# Nanobody variants against a Lysobacter spore coat protein U domain-containing protein

Target, a spore coat protein U domain-containing protein from Lysobacter (possibly a single domain): MNRFALSSSSAALTLAIAVALGAAPQAAHANYKTSTGSACLAYGNSTTPDELLYLVNGIRPRYDTDEYILCNFVVDSENGWYNAANSATLSMYFKAGNIDAPVTCTATAGSAYMYGVLTYSAAQTIPATLSSTLTMSGMTSPGSYSWAPFNVNCKLPAKATLARMVLNELGPV

Starting nanobody, numbered sequentially along the chain: QVQLQESGGGLVQAGGSLRLSCAASGSDVSLFFITWYRQAPGKQREWVATMAPSGSILYASSVEGRFTLSRDNAKNTVYLQMNSLKPEDTAVYYCNLQFPYFDYWGQGTQVTVSS

Predicted structure:
């Protein structure tokens, strides 16, 4: 007659253990998406095909002028980027150009047709002889909007190459 | 339409100071990247300093520690304070306001540093 009480206790213990262990797999939600600068488009006054040099692994101004680029990203967070624990970080990796120059970028998260947009701006020096990284951290988007779009526009200085972009979404995907 | 008016240039002796101003109309300067460039005769345009909309500031290594970029949002005006001026700082200084796909430029103000 006592086997039924033990079975009930074993089932409850098994469920509690599964819940505790299940939290560990859910804690590993960082989701890196990488792309090269060659995925970016000419933007604004940089609209002719020959102003930008599209490389296998990057994008660079073809001439000795600064050029505007627009980069779009795949976003797959389940509930959008609504707080610090469910935010995004973008890292953009630049190769040296031959002079010290700034890169300036504005990110736009969300859609004007839904809950609006939030913008994030960052600047970084690209030293003449060294690689550099521009990072935007803790980015959120308006509302609890699944798959809200994300893009970045940059003024890329002459001779500098945007090589790699990494989007890290911290929330559920 | 965004318009920029620069002022504050002039002649100064080495070791002296000048403050350049860039007054904007037609838009709020706090929404844009603000950059000072300079160009000496016969040389390429040189980056001096950039302020992001967030207020973060970058300086070129040639001016860091001597120049200070600031913004007064109430006056819609950007300032470049130039201290410890050297003859190599002699140039036309241009204010630039970066919009998403093109720039607005001032006409430039001459800075001349005598030895």
């Amino acid at each position: 007659m006592n086997r039924f009480a033990l079975s009930s206790s074993s089932a409850a213990l098994t469920l509690a253990i599964a819940v505790a262990l299940g939290a560990a797999p859910q804690a590993a939600h960082a989701n890196y998406k990488t792309s090269t600068g060659s995925a970016c488009l000419a933007y604004g006054n940089s609209t002719t095909p020959d102003e930008l040099l599209y490389l296998v692994n990057g994008i660079r101004p073809r001439y000795d002028t600064d050029e505007y680029i627009l980069c779009n990203f795949v976003v797959d967070s389940e509930n959008g980027w609504y707080n610090a624990a469910n935010s995004a970080t973008l890292s953009m990796y630049f190769k040296a150009g031959n002079i010290d120059a700034p890169v300036t970028c504005t990110a736009t998260a969300g859609s004007a047709y839904m809950y609006g947009v939030l913008t994030y701006s960052a600047a970084q020096t690209i030293p003449a002889t060294l690689s550099s990284t521009l990072t935007m951290s803790g980015m959120t988007s308006p509302g609890s909007y699944s798959w809200a779009p994300f893009n970045v526009n940059c003024k890329l200085p002459a001779k500098a190459t945007l090589a790699r972009m990494v989007l890290n979404e911290l929330g559920p995907v | 339409q965004v318009q920029l008016q620069e002022s504050g240039g002039g002649l100064v002796q080495a070791g002296g100071s000048l403050r350049l101003s860039c007054a904007a109309s037609g838009s709020d300067v706090s929404l844009f990247f603000i950059t000072w460039y300079r160009q000496a005769p016969g040389k390429q345009r040189e980056w001096v300093a950039t302020m992001a909309p967030s207020g973060s500031i970058l300086y070129a290594s040639s001016v860091e520690g001597r120049f200070t970029l600031s913004r007064d949002n109430a006056k819609n005006t950007v300032y470049l304070q130039m201290n410890s001026l050297k003859p190599e700082d002699t140039a036309v200084y241009y204010c630039n306001l970066q919009f998403p796909y093109f720039d607005y430029w001032g006409q430039g103000t001459q800075v001349t540093v005598s030895s």

All structures and binding changes here come from computational prediction, not from measurement.

## 1. F99K and Y101R

Both changes fall in the binder's CDR3. Phe99 grazes target Tyr68, while Tyr101 packs on target Tyr43 and Gly44 and makes a backbone-to-backbone hydrogen bond with Asn45. Predicted binding is improved, and this variant becomes the parent.

Lys99 remains peripheral, and Arg101 keeps the packing but not the hydrogen bond. Binder Gln98 also stops packing on target Tyr68. These contacts do not explain the gain, and neither change can be credited alone.

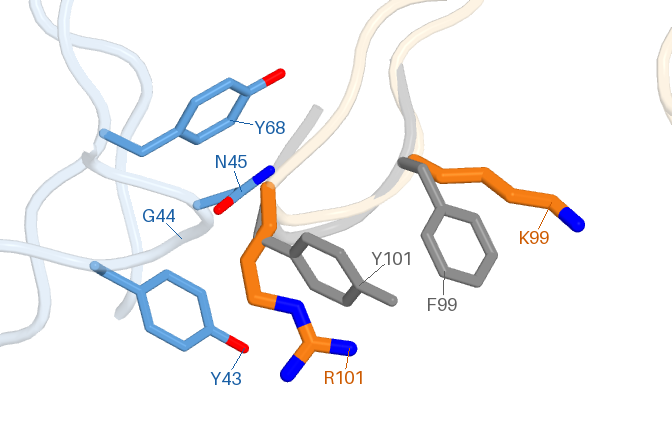
Y101R and F99K with target Tyr43, Gly44, Asn45 and Tyr68, showing old side chains in gray, new ones in orange and target residues in blue. Each close-up shows one of several predicted models, with close polar atoms joined by dashes; the description keeps to bonds found in a majority of the models.

## 2. Y59R

Tyr59 in CDR2 only brushes target Thr125. With arginine there, predicted binding is essentially unchanged, so the parent stays.

Arg59 is just as marginal, although the backbone of binder Ser61 gains a hydrogen bond to target Asp100. A side chain so lightly engaged probably has little influence.

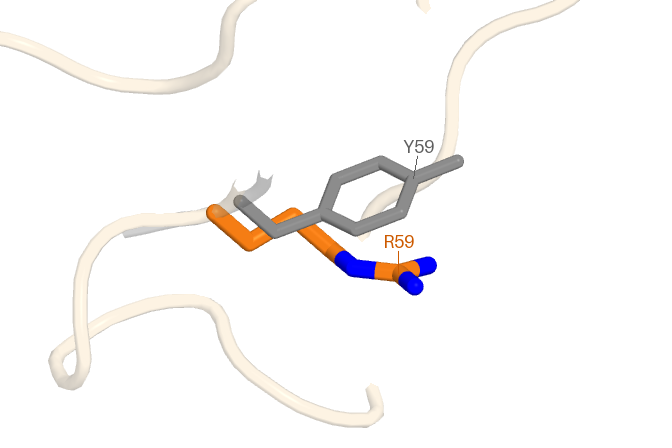
Close-up of Y59R, with no target residue near enough to be drawn.

## 3. Q98N

In the parent, Gln98 of CDR3 hydrogen-bonds to target Tyr68 and Thr104 and packs on Lys155. The variant underperforms in silico and is set aside.

Asn98 bonds to and packs on Tyr68 but loses Thr104 and Lys155. Asparagine offers the same amide on a shorter arm, which may be unable to span this site.

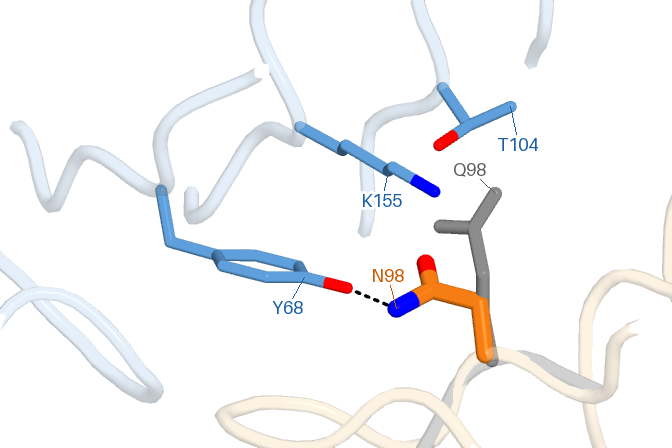
Q98N with target Tyr68, Thr104 and Lys155.

## 4. F33M and D103L

Phe33 in CDR1 lies across target strand residues Thr104, Cys105, Ser121, Ala122 and Ala123. Asp103 in CDR3 hydrogen-bonds to target Tyr68 and forms a salt bridge with Lys155. The predicted effect is strongly negative, and the parent is kept.

No reliable binding pose emerges. Methionine lacks the flat ring and leucine cannot pair with a charge, so either loss could be responsible.

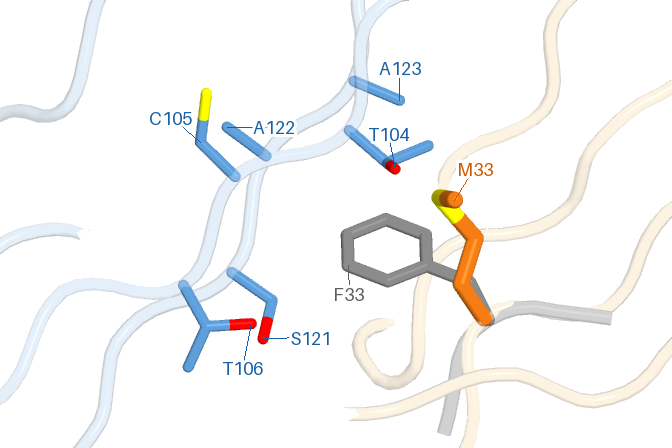
F33M, with the variant overlaid on the parent's pose, beside target Thr104 to Thr106 and Ser121 to Ala123.

## 5. F33M and R101I

Methionine again replaces the binder ring that covers the target strands, this time alongside a change at Arg101, which rests on target Tyr43 and Gly44. The pair is computed to be highly unfavorable and is dropped.

The complex cannot be modelled with confidence. F33M recurring with a different partner casts suspicion on the loss of Phe33, though isoleucine at 101 may contribute.

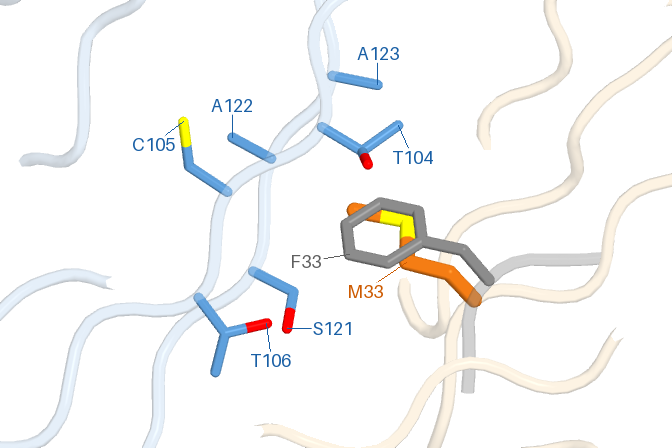
F33M with target Thr104, Cys105, Thr106, Ser121, Ala122 and Ala123.

## 6. F33V and F102W

Binder Phe33 has broad contact with the target strands, whereas Phe102 in CDR3 just skims target Tyr68. Predicted binding is sharply reduced, leaving the parent in place.

The binder's placement is too uncertain to read contacts from. Valine is hydrophobic but probably too small to cover the same surface, and the effect of the bulkier Trp102 cannot be separated out.

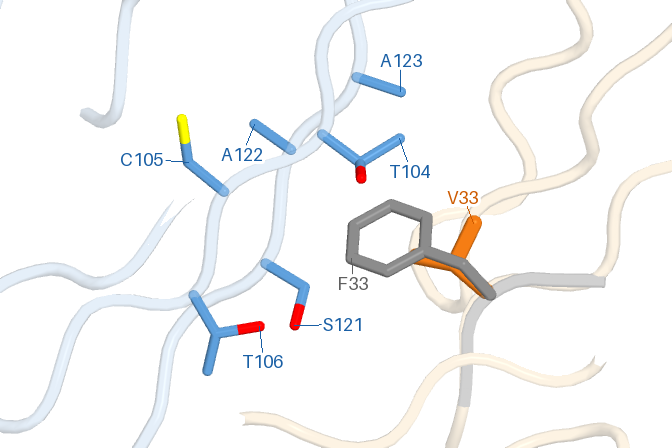
F33V beside target Thr104 to Thr106 and Ser121 to Ala123.

## 7. P53M

Pro53 in CDR2 packs on target Ser121. The predicted effect of methionine is negative, and the change is not kept.

Met53 still packs on Ser121, and binder Gln98 regains its packing on target Tyr68, so the contacts give no clear cause. Proline restricts the backbone and may help hold CDR2 in a suitable shape.

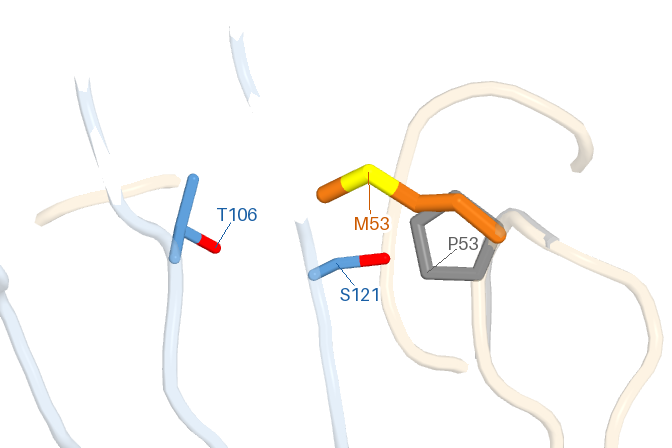
P53M with target Thr106 and Ser121.

## 8. T50M and L58Y

In CDR2, Thr50 sits at the edge of contact with target Pro102 and Thr104, and Leu58 packs on target Ala123 and Gln124. This variant underperforms badly in silico, so the parent stands.

Met50 now packs on Pro102 and Thr104, and binder Gln98 on Tyr68, but Tyr58 retains only Ala123. Binder Phe33 loses target Cys105, and binder Ser61 loses its hydrogen bond to Asp100. The added bulk may push neighboring contacts out of position.

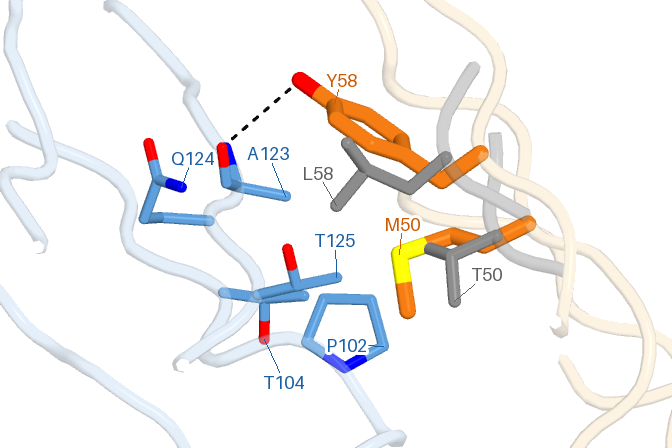
L58Y and T50M with target Pro102, Thr104, Ala123, Gln124 and Thr125.

## 9. Q98N and F102N

Binder Gln98 links target Tyr68, Thr104 and Lys155, while binder Phe102 has only glancing contact with Tyr68. Placing asparagine at both is computed to be very unfavorable, and neither change carries forward.

Asn98 hydrogen-bonds to both Tyr68 and Thr104 this time and packs on Tyr68, but again misses Lys155. Asn102 stays marginal. The drop exceeds that of Q98N alone, suggesting that Phe102 matters beyond its direct contact, perhaps by supporting CDR3.

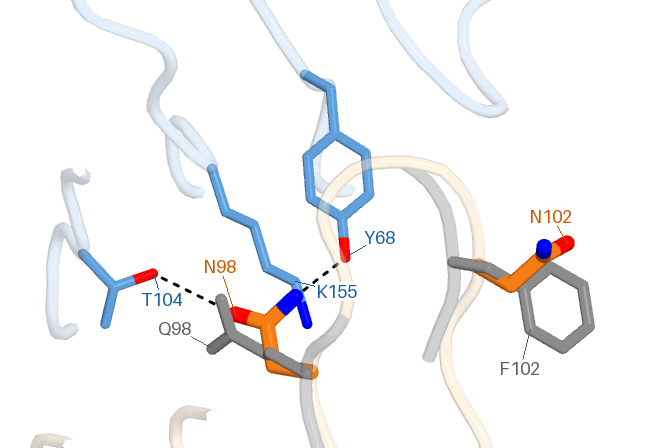
Q98N and F102N with target Tyr68, Thr104 and Lys155.

## 10. L58T

Binder Leu58 presents a nonpolar side chain to target Ala123 and Gln124. Predicted binding is greatly reduced with threonine, and the parent is retained.

Thr58 keeps that packing and hydrogen-bonds to the backbone and side chain of target Thr125. Binder Ala52, Ser54 and Tyr59 also gain contacts along the same strand. These additions do not account for the loss. Possibly the new hydrogen bonds merely replace bonds to water, while the smaller side chain buries less nonpolar surface.

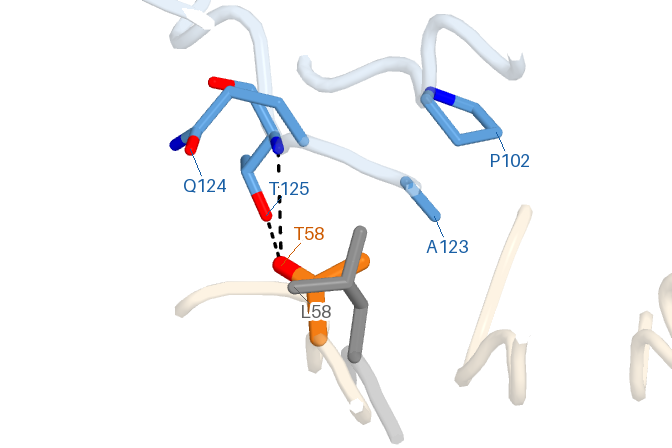
L58T with target Pro102, Ala123, Gln124 and Thr125.

## 11. Q98L and R101H

The amide of binder Gln98 bonds to target Tyr68 and Thr104, and binder Arg101 lies against target Tyr43 and Gly44. The predicted effect is markedly negative, so the variant is discarded.

Leu98 packs on Tyr68 and Lys155, but its side chain cannot hydrogen-bond. His101 packs on and bonds to Tyr43 and restores the backbone bond with target Asn45, while losing Gly44. The missing amide is a plausible cause, though the histidine may share the blame.

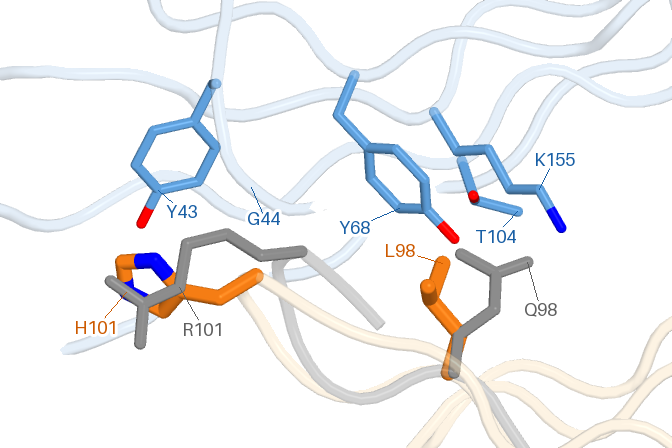
R101H and Q98L with target Tyr43, Gly44, Tyr68, Thr104 and Lys155.

## 12. N96R and F102D

These CDR3 residues are both on the fringe, Asn96 near target Lys155 and Phe102 near target Tyr68. The variant falls far short of the parent in silico and goes no further.

The prediction settles on no trustworthy pose. Arg96 would bring positive charge close to Lys155, and Asp102 removes a ring that may support the loop, but both explanations are conjecture.

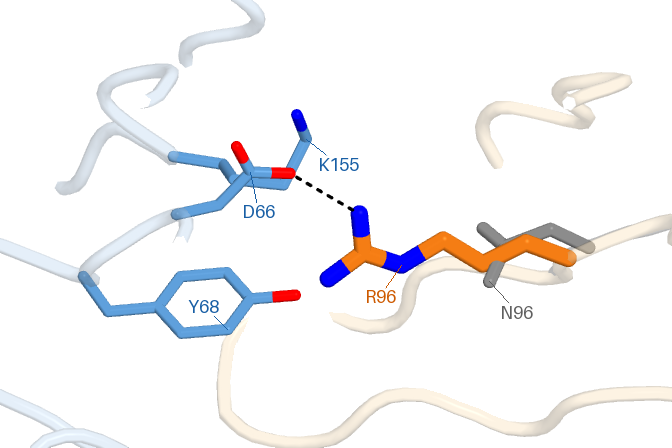
N96R with target Asp66, Tyr68 and Lys155.

## 13. L58I

Binder Leu58, which packs on target Ala123 and Gln124, is exchanged for its isomer. The change is computed to be favorable, and this variant is the new parent.

Ile58 keeps those contacts and also reaches target Pro102. Branching close to the backbone may fit this spot better. Threonine branches there too, so the benefit seems to require a larger, fully nonpolar side chain as well.

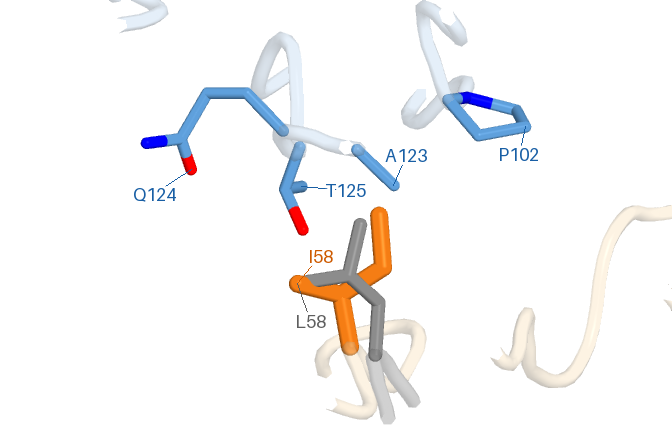
L58I with target Pro102, Ala123, Gln124 and Thr125.

## 14. F33L and S54G

Binder Phe33 spans the target strands around Cys105 and Ala122, and Ser54 in CDR2 lightly touches target Ser121. Predicted binding drops steeply, and the parent remains.

No dependable pose is found. Even a sizable aliphatic residue may be a poor substitute for the ring, although glycine could also loosen CDR2.

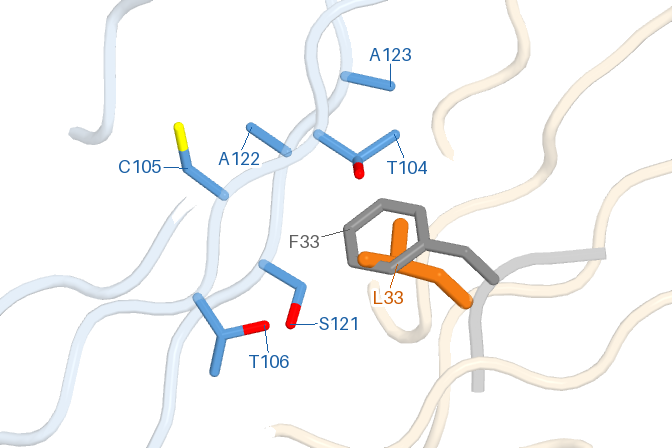
F33L beside target Thr104 to Thr106 and Ser121 to Ala123.

## 15. F33S and F102M

This variant removes both the binder's Phe33 ring, which covers the target strands, and its Phe102 ring, which grazes target Tyr68. It underperforms by a wide margin in silico and is not adopted.

Ser33 holds only target Thr104, and Met102 brushes target Asn45. Binder Trp47 and Gln98 lose packing on target Asp100 and Thr104, respectively. Binder Ala52 and Ser54 gain contacts with target Ala122 and Ser121, but these probably cannot make up for the surface left uncovered.

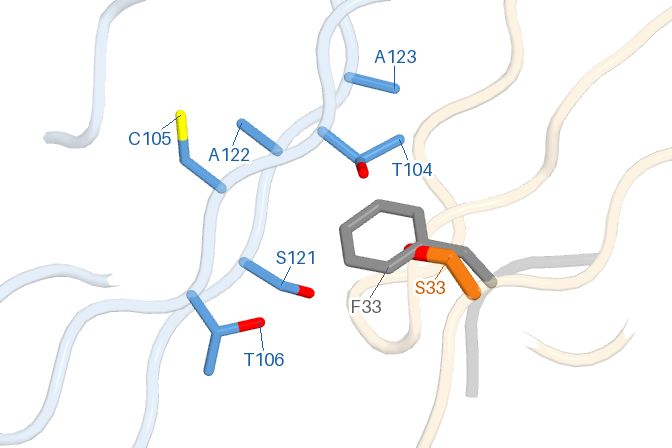
F33S with target Thr104, Cys105, Thr106, Ser121, Ala122 and Ala123.

## 16. K99F and D103E

Binder Lys99, in slight contact with target Tyr68, reverts to phenylalanine. Binder Asp103, which bonds to target Tyr68 and pairs with Lys155, becomes glutamate. The variant outperforms the parent in silico, and both changes are kept.

Glu103 preserves the hydrogen bond and salt bridge, while Phe99 makes no consistent target contact. Binder Ala52 gains packing on target Ala122, and binder Gln98 loses packing on Thr104. The longer acid may reach its partners more comfortably, but its contribution is not isolated from the reversion.

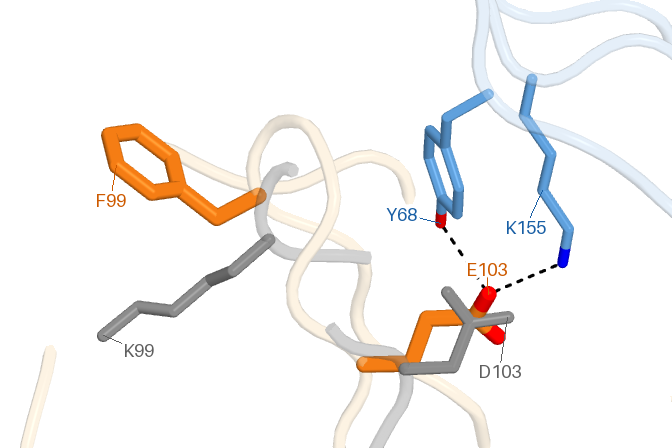
D103E and K99F with target Tyr68 and Lys155.

## What the predictions favor

Variant 16 is the best design overall: QVQLQESGGGLVQAGGSLRLSCAASGSDVSLFFITWYRQAPGKQREWVATMAPSGSIIYASSVEGRFTLSRDNAKNTVYLQMNSLKPEDTAVYYCNLQFPRFEYWGQGTQVTVSS

It differs from the start by L58I, Y101R and D103E. Its modelled interface is confident, and its predicted binding is much improved over the starting nanobody.

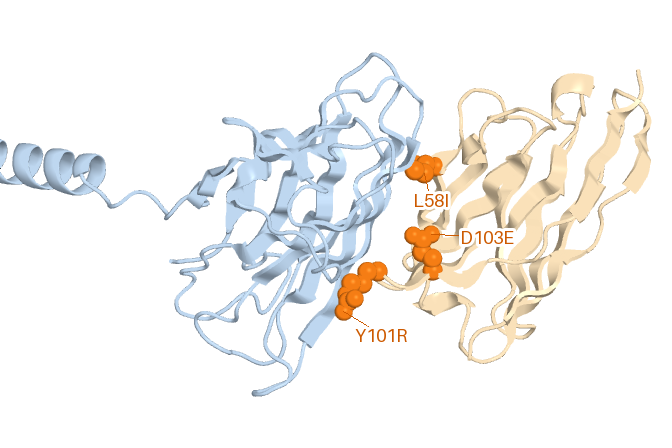
The final complex, with the target in pale blue, the binder in pale orange and side chains that differ from the start as orange spheres.

On the target's strands, the predictions favor well-fitted nonpolar groups. Binder Phe33 covers target Thr104, Cys105 and Ser121 to Ala123, and every variant lacking it fares far worse, although each carries a second change. Binder Ile58 fits against target Pro102, Ala123 and Gln124 and is preferred to leucine or threonine. Framework Trp47, never varied, covers target Ala101, Pro102 and Thr125. Binder Ala52 and Pro53 rest on target Ala122 and Ser121, with proline favored over methionine.

Around target Tyr68 and Lys155, the preference is for polar side chains with enough reach. Binder Gln98 packs on both and hydrogen-bonds to target Thr104, while an acid at 103, glutamate in the best design, bonds to Tyr68 and pairs with Lys155. At the margins, binder Arg101 packs on target Tyr43, Gly44 and Tyr68, and binder Ser61 bonds to target Asp100.

The predictions argue against removing the ring at binder position 33, shortening Gln98 or placing a small polar residue at 58. Less certainly, because the evidence comes from paired changes, they disfavor added bulk at 50 and 58, leucine at 98 or 103, and replacing Phe102.